User: A phenylalanine on a helix, near an aspartate and a serine, marks this site on the flavodoxin-like domain of CYP505E5, a self-sufficient cytochrome P450 monooxygenase from Aspergillus niger.

The target is: VSFFYGSNSGTCKALAHQLASNMMSRGYTTQKLAPLDNAVGNLPRDQPVIILTTTYDGQPTDDAKKFVAWLETGNVPSLQGISYAVFGCGHHDWTQTFYRIPILIDDLMHKAGATRLAPRGAANAAVSDLFSDLEAWEETSL

The starting 83-residue minibinder is: GLYDVYLFVTNPRVKEEVLREVDELFERIREAETEEEVEAIMEELRRVLLEWKKRHPGVRFRALAYPSEPVGGRLFEIDIPPN

Modelled complex:
Amino acid sequence: VSFFYGSNSGTCKALAHQLASNMMSRGYTTQKLAPLDNAVGNLPRDQPVIILTTTYDGQPTDDAKKFVAWLETGNVPSLQGISYAVFGCGHHDWTQTFYRIPILIDDLMHKAGATRLAPRGAANAAVSDLFSDLEAWEETSL
Amino acid sequence: GLYDVYLFVTNPRVKEEVLREVDELFERIREAETEEEVEAIMEELRRVLLEWKKRHPGVRFRALAYPSEPVGGRLFEIDIPPN
């Protein structure tokens, strides 16, 4: 499994590490765990891709800006054969920008031909423990 | 260093106070050269968080030490649930 994160404050990076560790205890191997910008032109087709990211002031995090720009420009090659899932963090008090970037990534990857492994996961920092939300998503969807 | 560290606390004001107290421990984790050093510092961190739990029994304290590089390495976790 390859994990890609978008994280300014380290939250999604920490969540990616927790998820990778939990999946390893279930027999999955972590092939890659890297910033989302490292995935530009580098998404594997021979293993699942899990993306953990957030919206920062309505925009991608600093380490996800190139990836989102790549998806948005329409210069992305077909993503057919890529299997992926997206987990997004947000805070419902920011309803105008709530989950914008995780949703955008999910929609653009699917439009480009990638296959969803699971419904998009979501955590709301205003009302819940982000780590518990991630664990619940893994249990029900992965 | 070889490791980075993340603190999660369900009360934001408590999180700020804990971060100020444990800042030096976090820098020691980031500067550690072996997993054994990280493990020992995480044990110190656990003791500090248990004292905070006594003053804030409804608050959850979690900490995760994870490799700075993309691949490999052991995780060290602390999870102190609320009463």
């Amino acid at each position: 499994v390859s994990f890609f994160y978008g994280s300014n404050s380290g939250t999604c990076k920490a969540l990616a590490h927790q998820l990778a560790s939990n999946m390893m205890s279930r027999g999955y191997t972590t092939q890659k765990l890297a910033p989302l910008d490292n995935a530009v032109g580098n998404l594997p087709r021979d293993q699942p891709v899990i993306i953990l990211t957030t919206t920062y002031d309505g925009q991608p995090t600093d380490d996800a800006k190139k990836f989102v720009a790549w998806l948005e420009t329409g210069n992305v090659p077909s993503l057919q054969g890529i299997s992926y899932a997206v987990f997004g963090c947000g805070h419902h008090d920011w309803t105008q920008t709530f989950y914008r970037i995780p949703i955008l990534i999910d929609d653009l990857m699917h439009k480009a031909g990638a296959t969803r492994l699971a419904p998009r996961g979501a955590a709301n920092a205003a009302v819940s423990d982000l780590f518990s939300d991630l664990e619940a998503w893994e249990e029900t969807s992965l | 260093g070889l490791y980075d560290v993340y603190l999660f606390v369900t009360n934001p004001r408590v999180k700020e106070e804990v971060l100020r107290e444990v800042d030096e421990l976090f820098e020691r984790i980031r500067e550690a050269e072996t997993e054994e050093e990280v493990e020992a510092i995480m044990e110190e961190l656990r003791r500090v968080l248990l004292e905070w739990k006594k003053r804030h029994p409804g608050v959850r304290f979690r900490a995760l030490a994870y490799p700075s590089e993309p691949v490999g390495g052991r995780l060290f976790e602390i999870d102190i649930p609320p009463n």

How do they meet?

Expert: All structures and binding effects here are computed, and none is measured. That phenylalanine is the target's Phe131, touched by the binder's Tyr6, Phe8 and Arg62. The binder's Leu64, Tyr66 and Leu75 lie along the target helix carrying Ala14, His17 and Ser21. Each step makes substitutions in the binder and is compared with the working design, the best so far.

User: Is the L75A variant a poorer binder than the starting design?

Expert: Yes, it is predicted to be poorer. Leu75, in a loop, rests against the target's His17 and Ser21. Alanine probably cannot reach as far, though the variant has no reliable pose to confirm this.

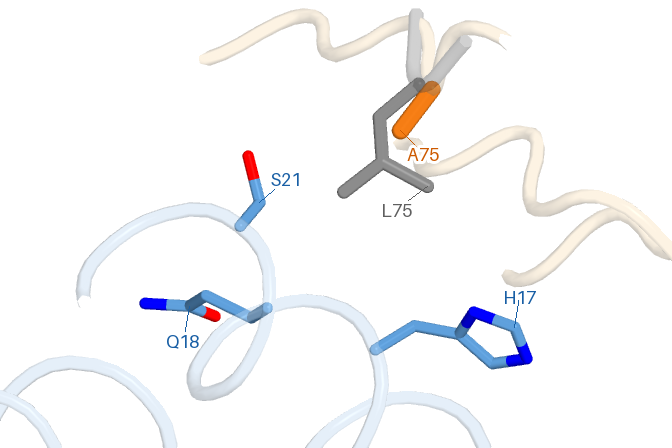
L75A laid onto the earlier design's pose near His17, Gln18 and Ser21, with the old side chain gray, the new one orange and target residues blue. These views use one predicted model apiece and draw its polar contacts as dashes; the text follows the consensus of the predictions, so the two can differ.

User: Tell me whether L75S affects binding.

Expert: It seems to: predicted binding weakens. Again the placement is uncertain, but a small polar serine plausibly cannot replace leucine's packing. Leu75 stays.

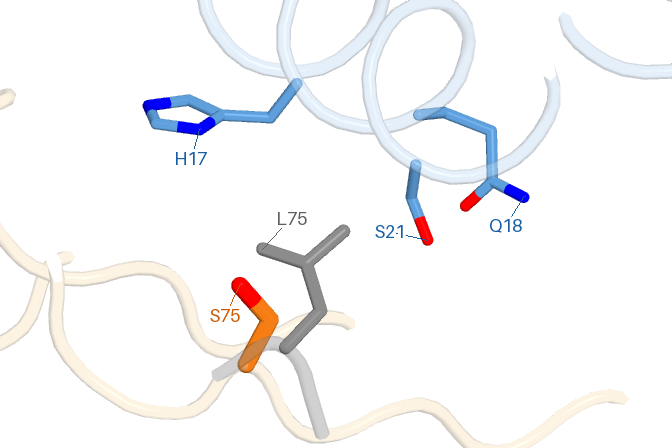
L75S beside the target's His17, Gln18 and Ser21.

User: Is Y6R a gain or a loss?

Expert: Seemingly neither; the prediction is a wash. Tyr6, on the first strand, lies against the target's Gly10, Thr11, Ala14 and Phe131 and hydrogen-bonds to Thr11. The arginine variant cannot be placed confidently, so the tie goes unexplained. Tyrosine is kept.

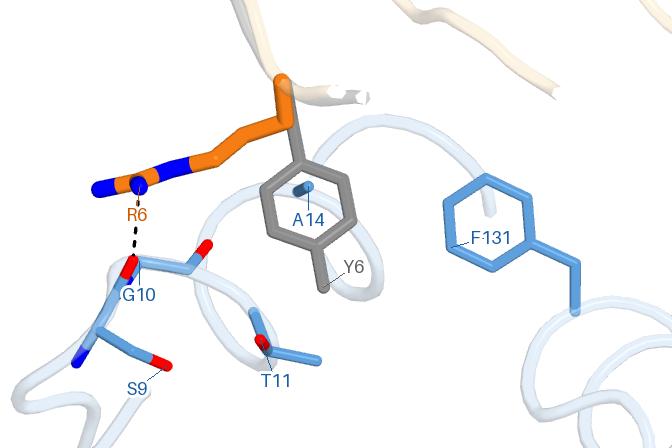
Y6R with the target's Ser9, Gly10, Thr11, Ala14 and Phe131.

User: Does P70G make a poorer binder?

Expert: No, a far better one is predicted. Pro70, in a loop, leans on the target's Leu33, whereas glycine only grazes Leu33 and His17. However, the binder's Val71 now packs against Leu33, and its Ser68 backbone hydrogen-bonds to the target's Lys13. Trading rigid proline for flexible glycine probably lets the loop settle. This becomes the working design.

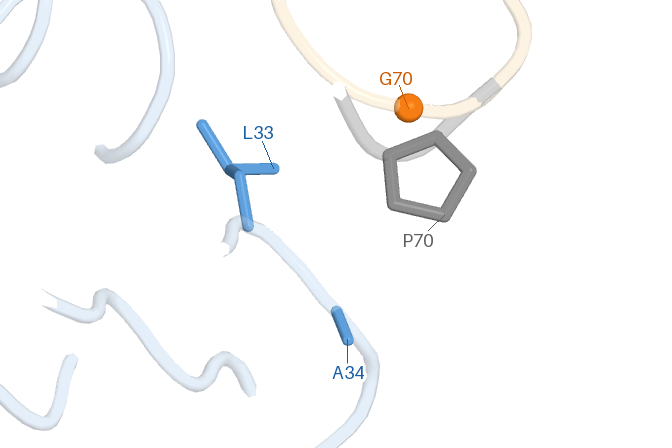
P70G near the target's Leu33 and Ala34.

User: Do R30E and Y66F together affect binding?

Expert: They seem to: predicted binding improves, and both are carried forward. Position 30, on the first helix, has no lasting target contact with either residue. On the second strand, Phe66 covers the target's Lys13, Ala14 and His17, as tyrosine does. The binder's Asp4 gains a salt bridge to Lys13, Leu64 shifts from Ala14 to Phe131, and Arg62 loses its bridge to the target's Glu135. This step alone cannot divide the credit.

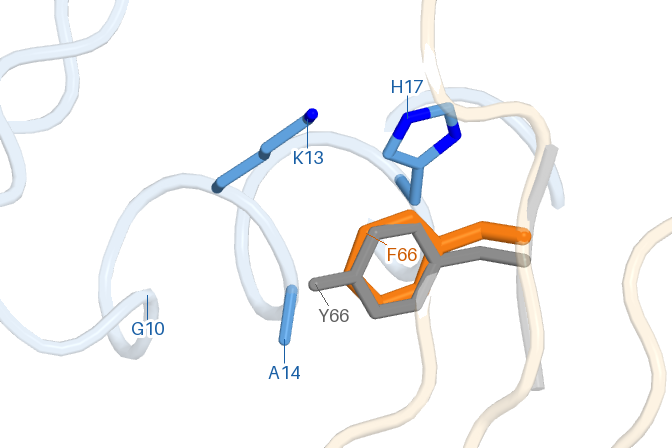
Y66F against the target's Gly10, Lys13, Ala14 and His17.

User: Is E77T a gain or a loss?

Expert: A predicted gain, and it joins the working design. Both glutamate and threonine, on the third strand, only brush the target's Gln18, so the contacts offer no explanation. Threonine's general preference for strands may help.

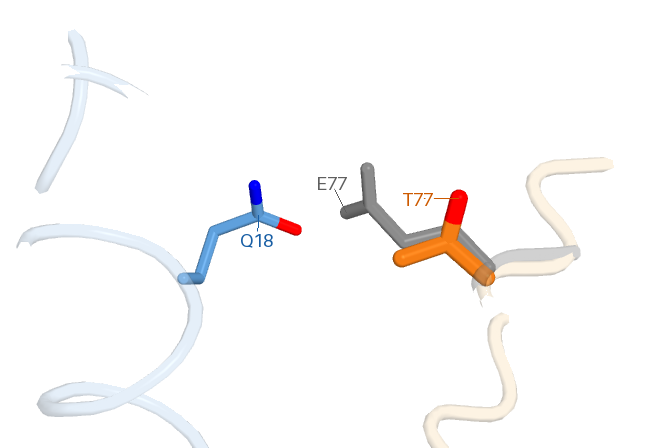
E77T near the target's Gln18.

User: Is the F66Y variant poorer than the working design?

Expert: Yes, poorer in the prediction. Either ring lies on the target's Lys13, Ala14 and His17, so the difference may be the cost of partly burying a hydroxyl with no partner. This reversal isolates a benefit from Phe66, which stays, while the contribution of R30E remains unknown.

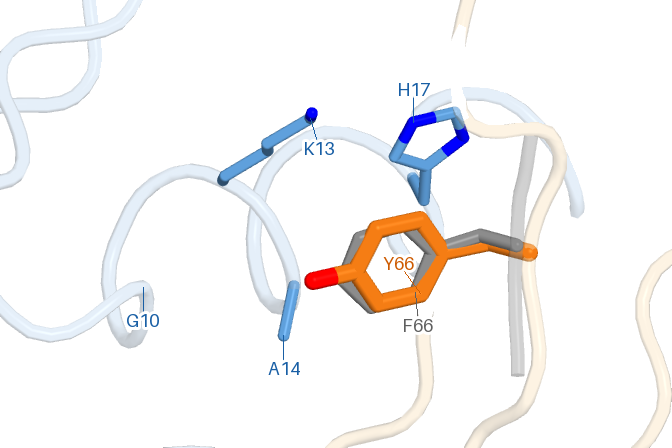
F66Y against the target's Gly10, Lys13, Ala14 and His17.

User: Tell me whether R62Y changes binding.

Expert: It seems to: predicted binding weakens sharply. From the second strand, Arg62 forms a salt bridge with the target's Asp129, packs on Phe131 and hydrogen-bonds to Ser132. Tyrosine retains the packing and finds a hydrogen bond to Gln18, but has no charge to offer Asp129. The binder's Arg60 picks up Ser132, apparently without making up the loss. Arg62 stays.

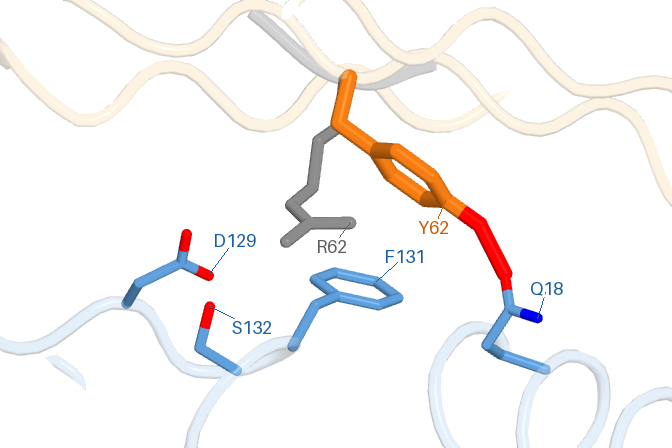
R62Y among the target's Gln18, Asp129, Phe131 and Ser132.

User: Is F8I with T10I a gain or a loss?

Expert: A large predicted loss, so neither is kept. Phe8, on the first strand, spans the target's Asp129, Leu130 and Phe131, while isoleucine reaches only Phe131. In the following loop, Ile10 presses on Ser128 and Asp129, where threonine only skims Asp129. Losing the ring could hurt, as could crowding a charged group with hydrocarbon; the pair does not separate these.

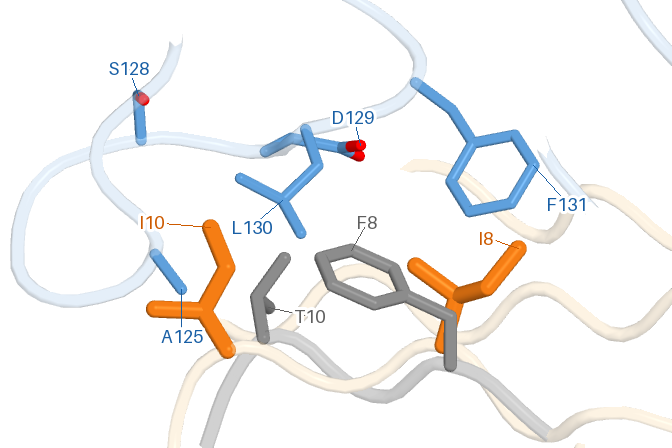
F8I and T10I with the target's Ala125, Ser128, Asp129, Leu130 and Phe131.

User: On the current working design, does L75S give a poorer binder?

Expert: Yes, it is computed to be far poorer. This time there is a pose to read: leucine packs on the target's His17, and serine hardly reaches it. That supports a need for nonpolar bulk here, and leucine remains.

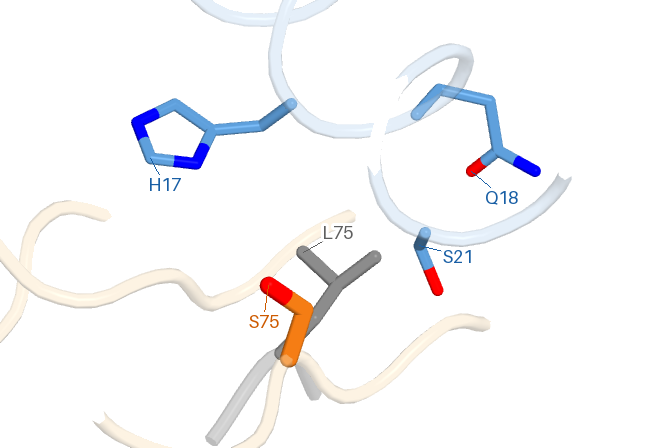
L75S near the target's His17, Gln18 and Ser21.

User: Do F8M and L75E together affect binding?

Expert: They seem to: modelled binding drops steeply, and both are discarded. Met8 keeps the target's Asp129 and Phe131 but misses Leu130. Glu75 still lies against His17 and adds a hydrogen bond to it. An exposed hydrogen bond competes with water and may be worth little, though either substitution could cause the decline.

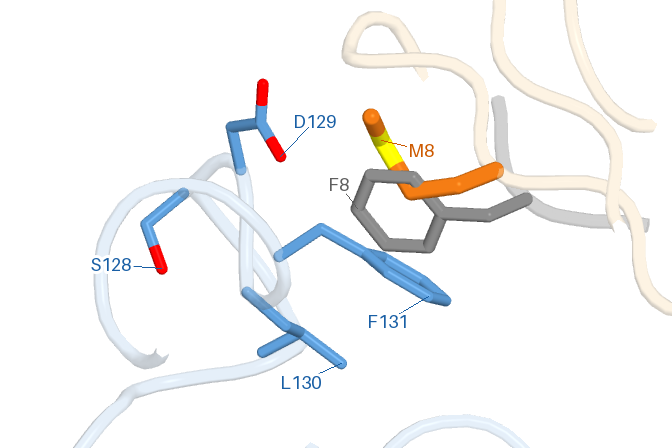
F8M beside the target's Ser128, Asp129, Leu130 and Phe131.

User: Is F8V a gain or a loss?

Expert: Seemingly a loss, by the prediction. Valine touches the target's Phe131 but gives up Asp129 and Leu130, and the binder's Leu75 slips off His17. As a lone substitution, it suggests that the broad ring of Phe8 covers surface a short branched side chain cannot. Phe8 stays.

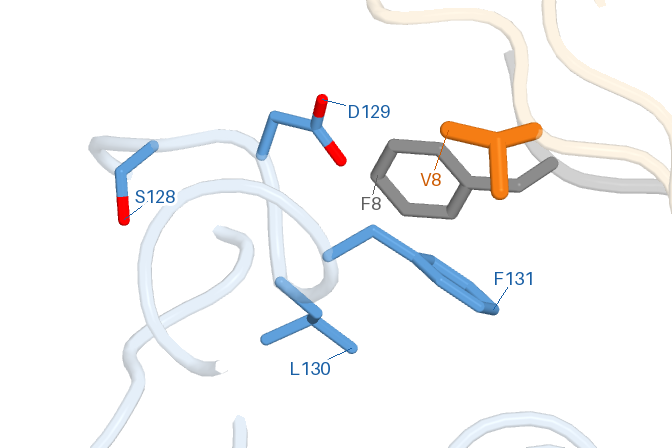
F8V beside the target's Ser128, Asp129, Leu130 and Phe131.

User: Is the variant with Y6S and G70Q a poorer binder?

Expert: Yes, far poorer as predicted, and it is set aside. Ser6 only grazes the target's Gly10 and Ala14, losing tyrosine's hold on Thr11 and Phe131. Gln70 just brushes His17 and no longer meets Leu33. The missing ring and a less pliable loop are both plausible causes.

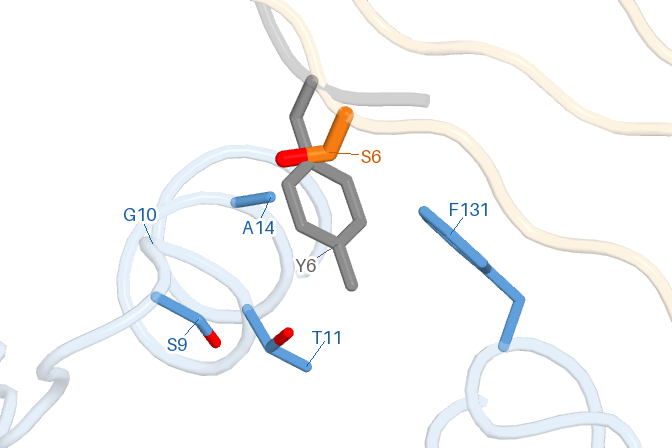
Y6S with the target's Ser9, Gly10, Thr11, Ala14 and Phe131.

User: Tell me whether T10V affects binding.

Expert: It seems to: predicted binding weakens greatly. Swapping a hydroxyl for a methyl turns a light touch on the target's Asp129 into packing. Meanwhile the binder's Phe8 leaves Asp129, Tyr6 leaves Phe131 and Leu75 leaves His17. As with isoleucine, a nonpolar group may be an awkward neighbour for the aspartate. Thr10 is retained.

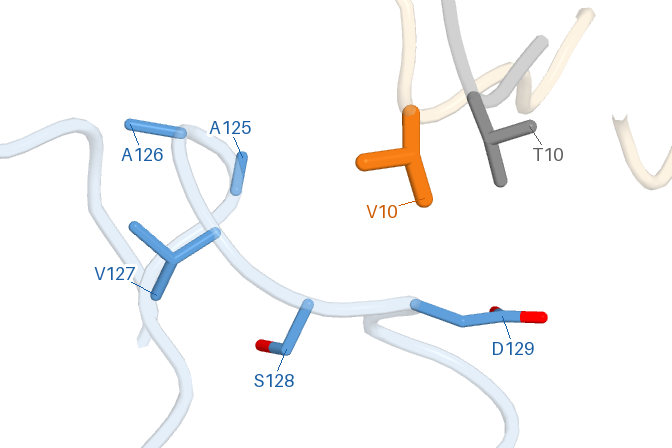
T10V near the target's Ala125, Ala126, Val127, Ser128 and Asp129.

User: Is R62A a gain or a loss?

Expert: A large loss is predicted. Alanine makes no lasting contact, forfeiting arginine's links to the target's Asp129, Phe131 and Ser132. The binder's Tyr6 and Leu64 also come off Phe131. Taken with the tyrosine result, this suggests the position needs both reach and positive charge, so Arg62 stays.

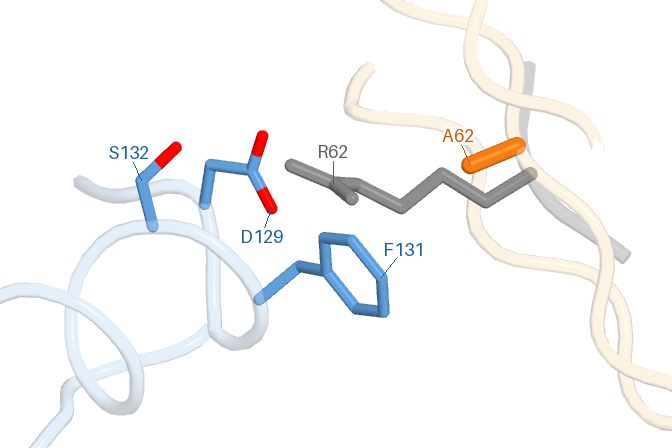
R62A facing the target's Asp129, Phe131 and Ser132.

User: Do F8E and L75Q make a poorer binder?

Expert: Yes, much poorer in the model, and neither is adopted. Glu8 holds only the target's Phe131 and brings a negative charge near Asp129, which may repel it. Gln75 still rests on His17, though it is more polar than leucine. Their shares of the loss are unknown.

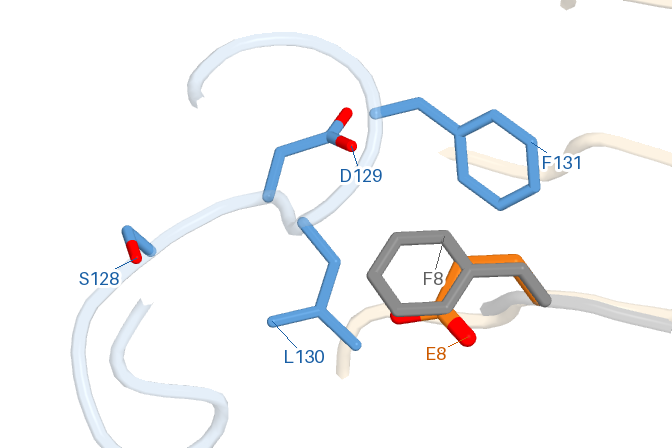
F8E beside the target's Ser128, Asp129, Leu130 and Phe131.

User: Does F8M with L75Y affect binding?

Expert: It seems to: computed binding falls a long way, leaving the working design unchanged. Tyr75 hydrogen-bonds to the target's His17 and packs along His17, Ser21 and Met24, yet Met8 again misses Leu130. Both methionine variants fare badly, which casts suspicion on F8M without isolating it.

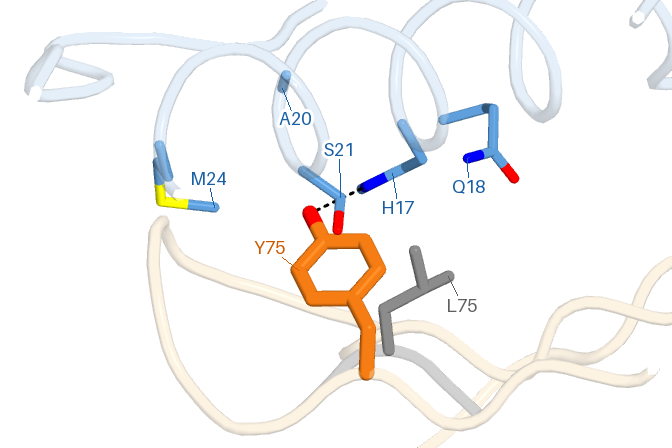
L75Y along the target's His17, Gln18, Ala20, Ser21 and Met24.

User: Is L75P a gain or a loss?

Expert: A heavy predicted loss, so leucine stays. No dependable pose emerges. Proline lacks leucine's reach toward the target's His17 and constrains the backbone, and either could matter.

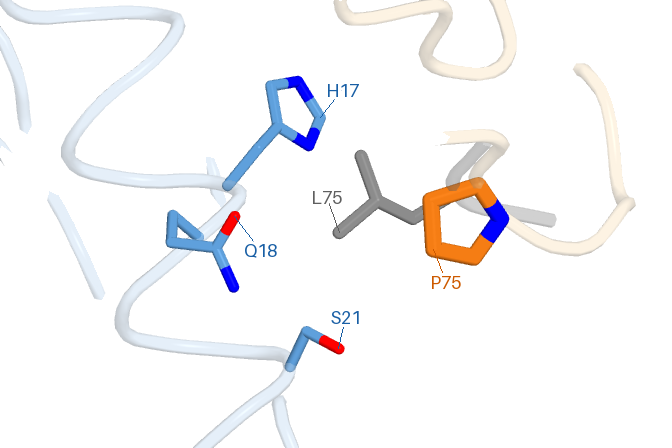
L75P near the target's His17, Gln18 and Ser21.

User: Is the variant with Y6F and F66Q a poorer binder?

Expert: Yes, it is predicted to be far poorer, and both are dropped. Phe6 lacks the hydroxyl for bonding to the target's Thr11, and Gln66 removes the ring over Lys13, Ala14 and His17. With no trustworthy pose, these are only possible reasons.

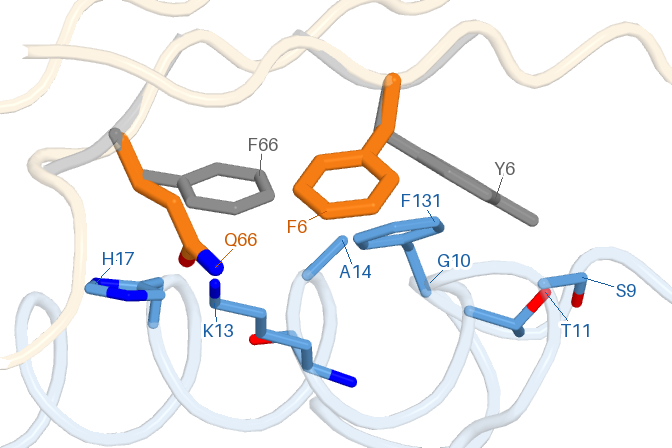
F66Q and Y6F laid onto the earlier design's pose, with the target's Ser9, Gly10, Thr11, Lys13, Ala14, His17 and Phe131.

User: Which design is best overall?

Expert: The one carrying R30E, Y66F, P70G and E77T. It is predicted to bind far better than the start, with a confidently modelled interface.

Its sequence is: GLYDVYLFVTNPRVKEEVLREVDELFERIEEAETEEEVEAIMEELRRVLLEWKKRHPGVRFRALAFPSEGVGGRLFTIDIPPN

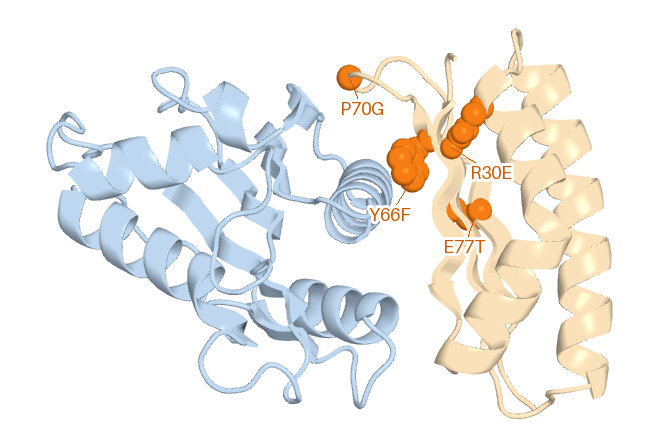
The final complex, with the target pale blue, the binder pale orange and side chains that differ from the start as orange spheres.

User: What does this target want from a binder?

Expert: Around the target's Asp129, Phe131 and Ser132, the predictions favor the long, positive Arg62 and the aromatic Phe8, with a small polar Thr10 alongside. The binder's Arg60 also pairs with Asp129, and Leu64 packs on Phe131. Tyr6 links Phe131 to Thr11, though its replacements give less clear evidence.

Along the target's Lys13, Ala14 and His17, they favor a ring without a hydroxyl at binder position 66 and leucine at 75, with Asp4 pairing with Lys13. Glycine at 70 appears to let the binder's Ser68 reach Lys13 and Val71 rest on the target's Thr30, Lys32 and Leu33. Threonine is preferred to glutamate at 77, for unclear reasons.

The predictions argue against proline at 70 or 75, small side chains at 8 or 75, nonpolar branching at 10, and giving up Arg62. Extra contacts elsewhere do not appear to repay those losses.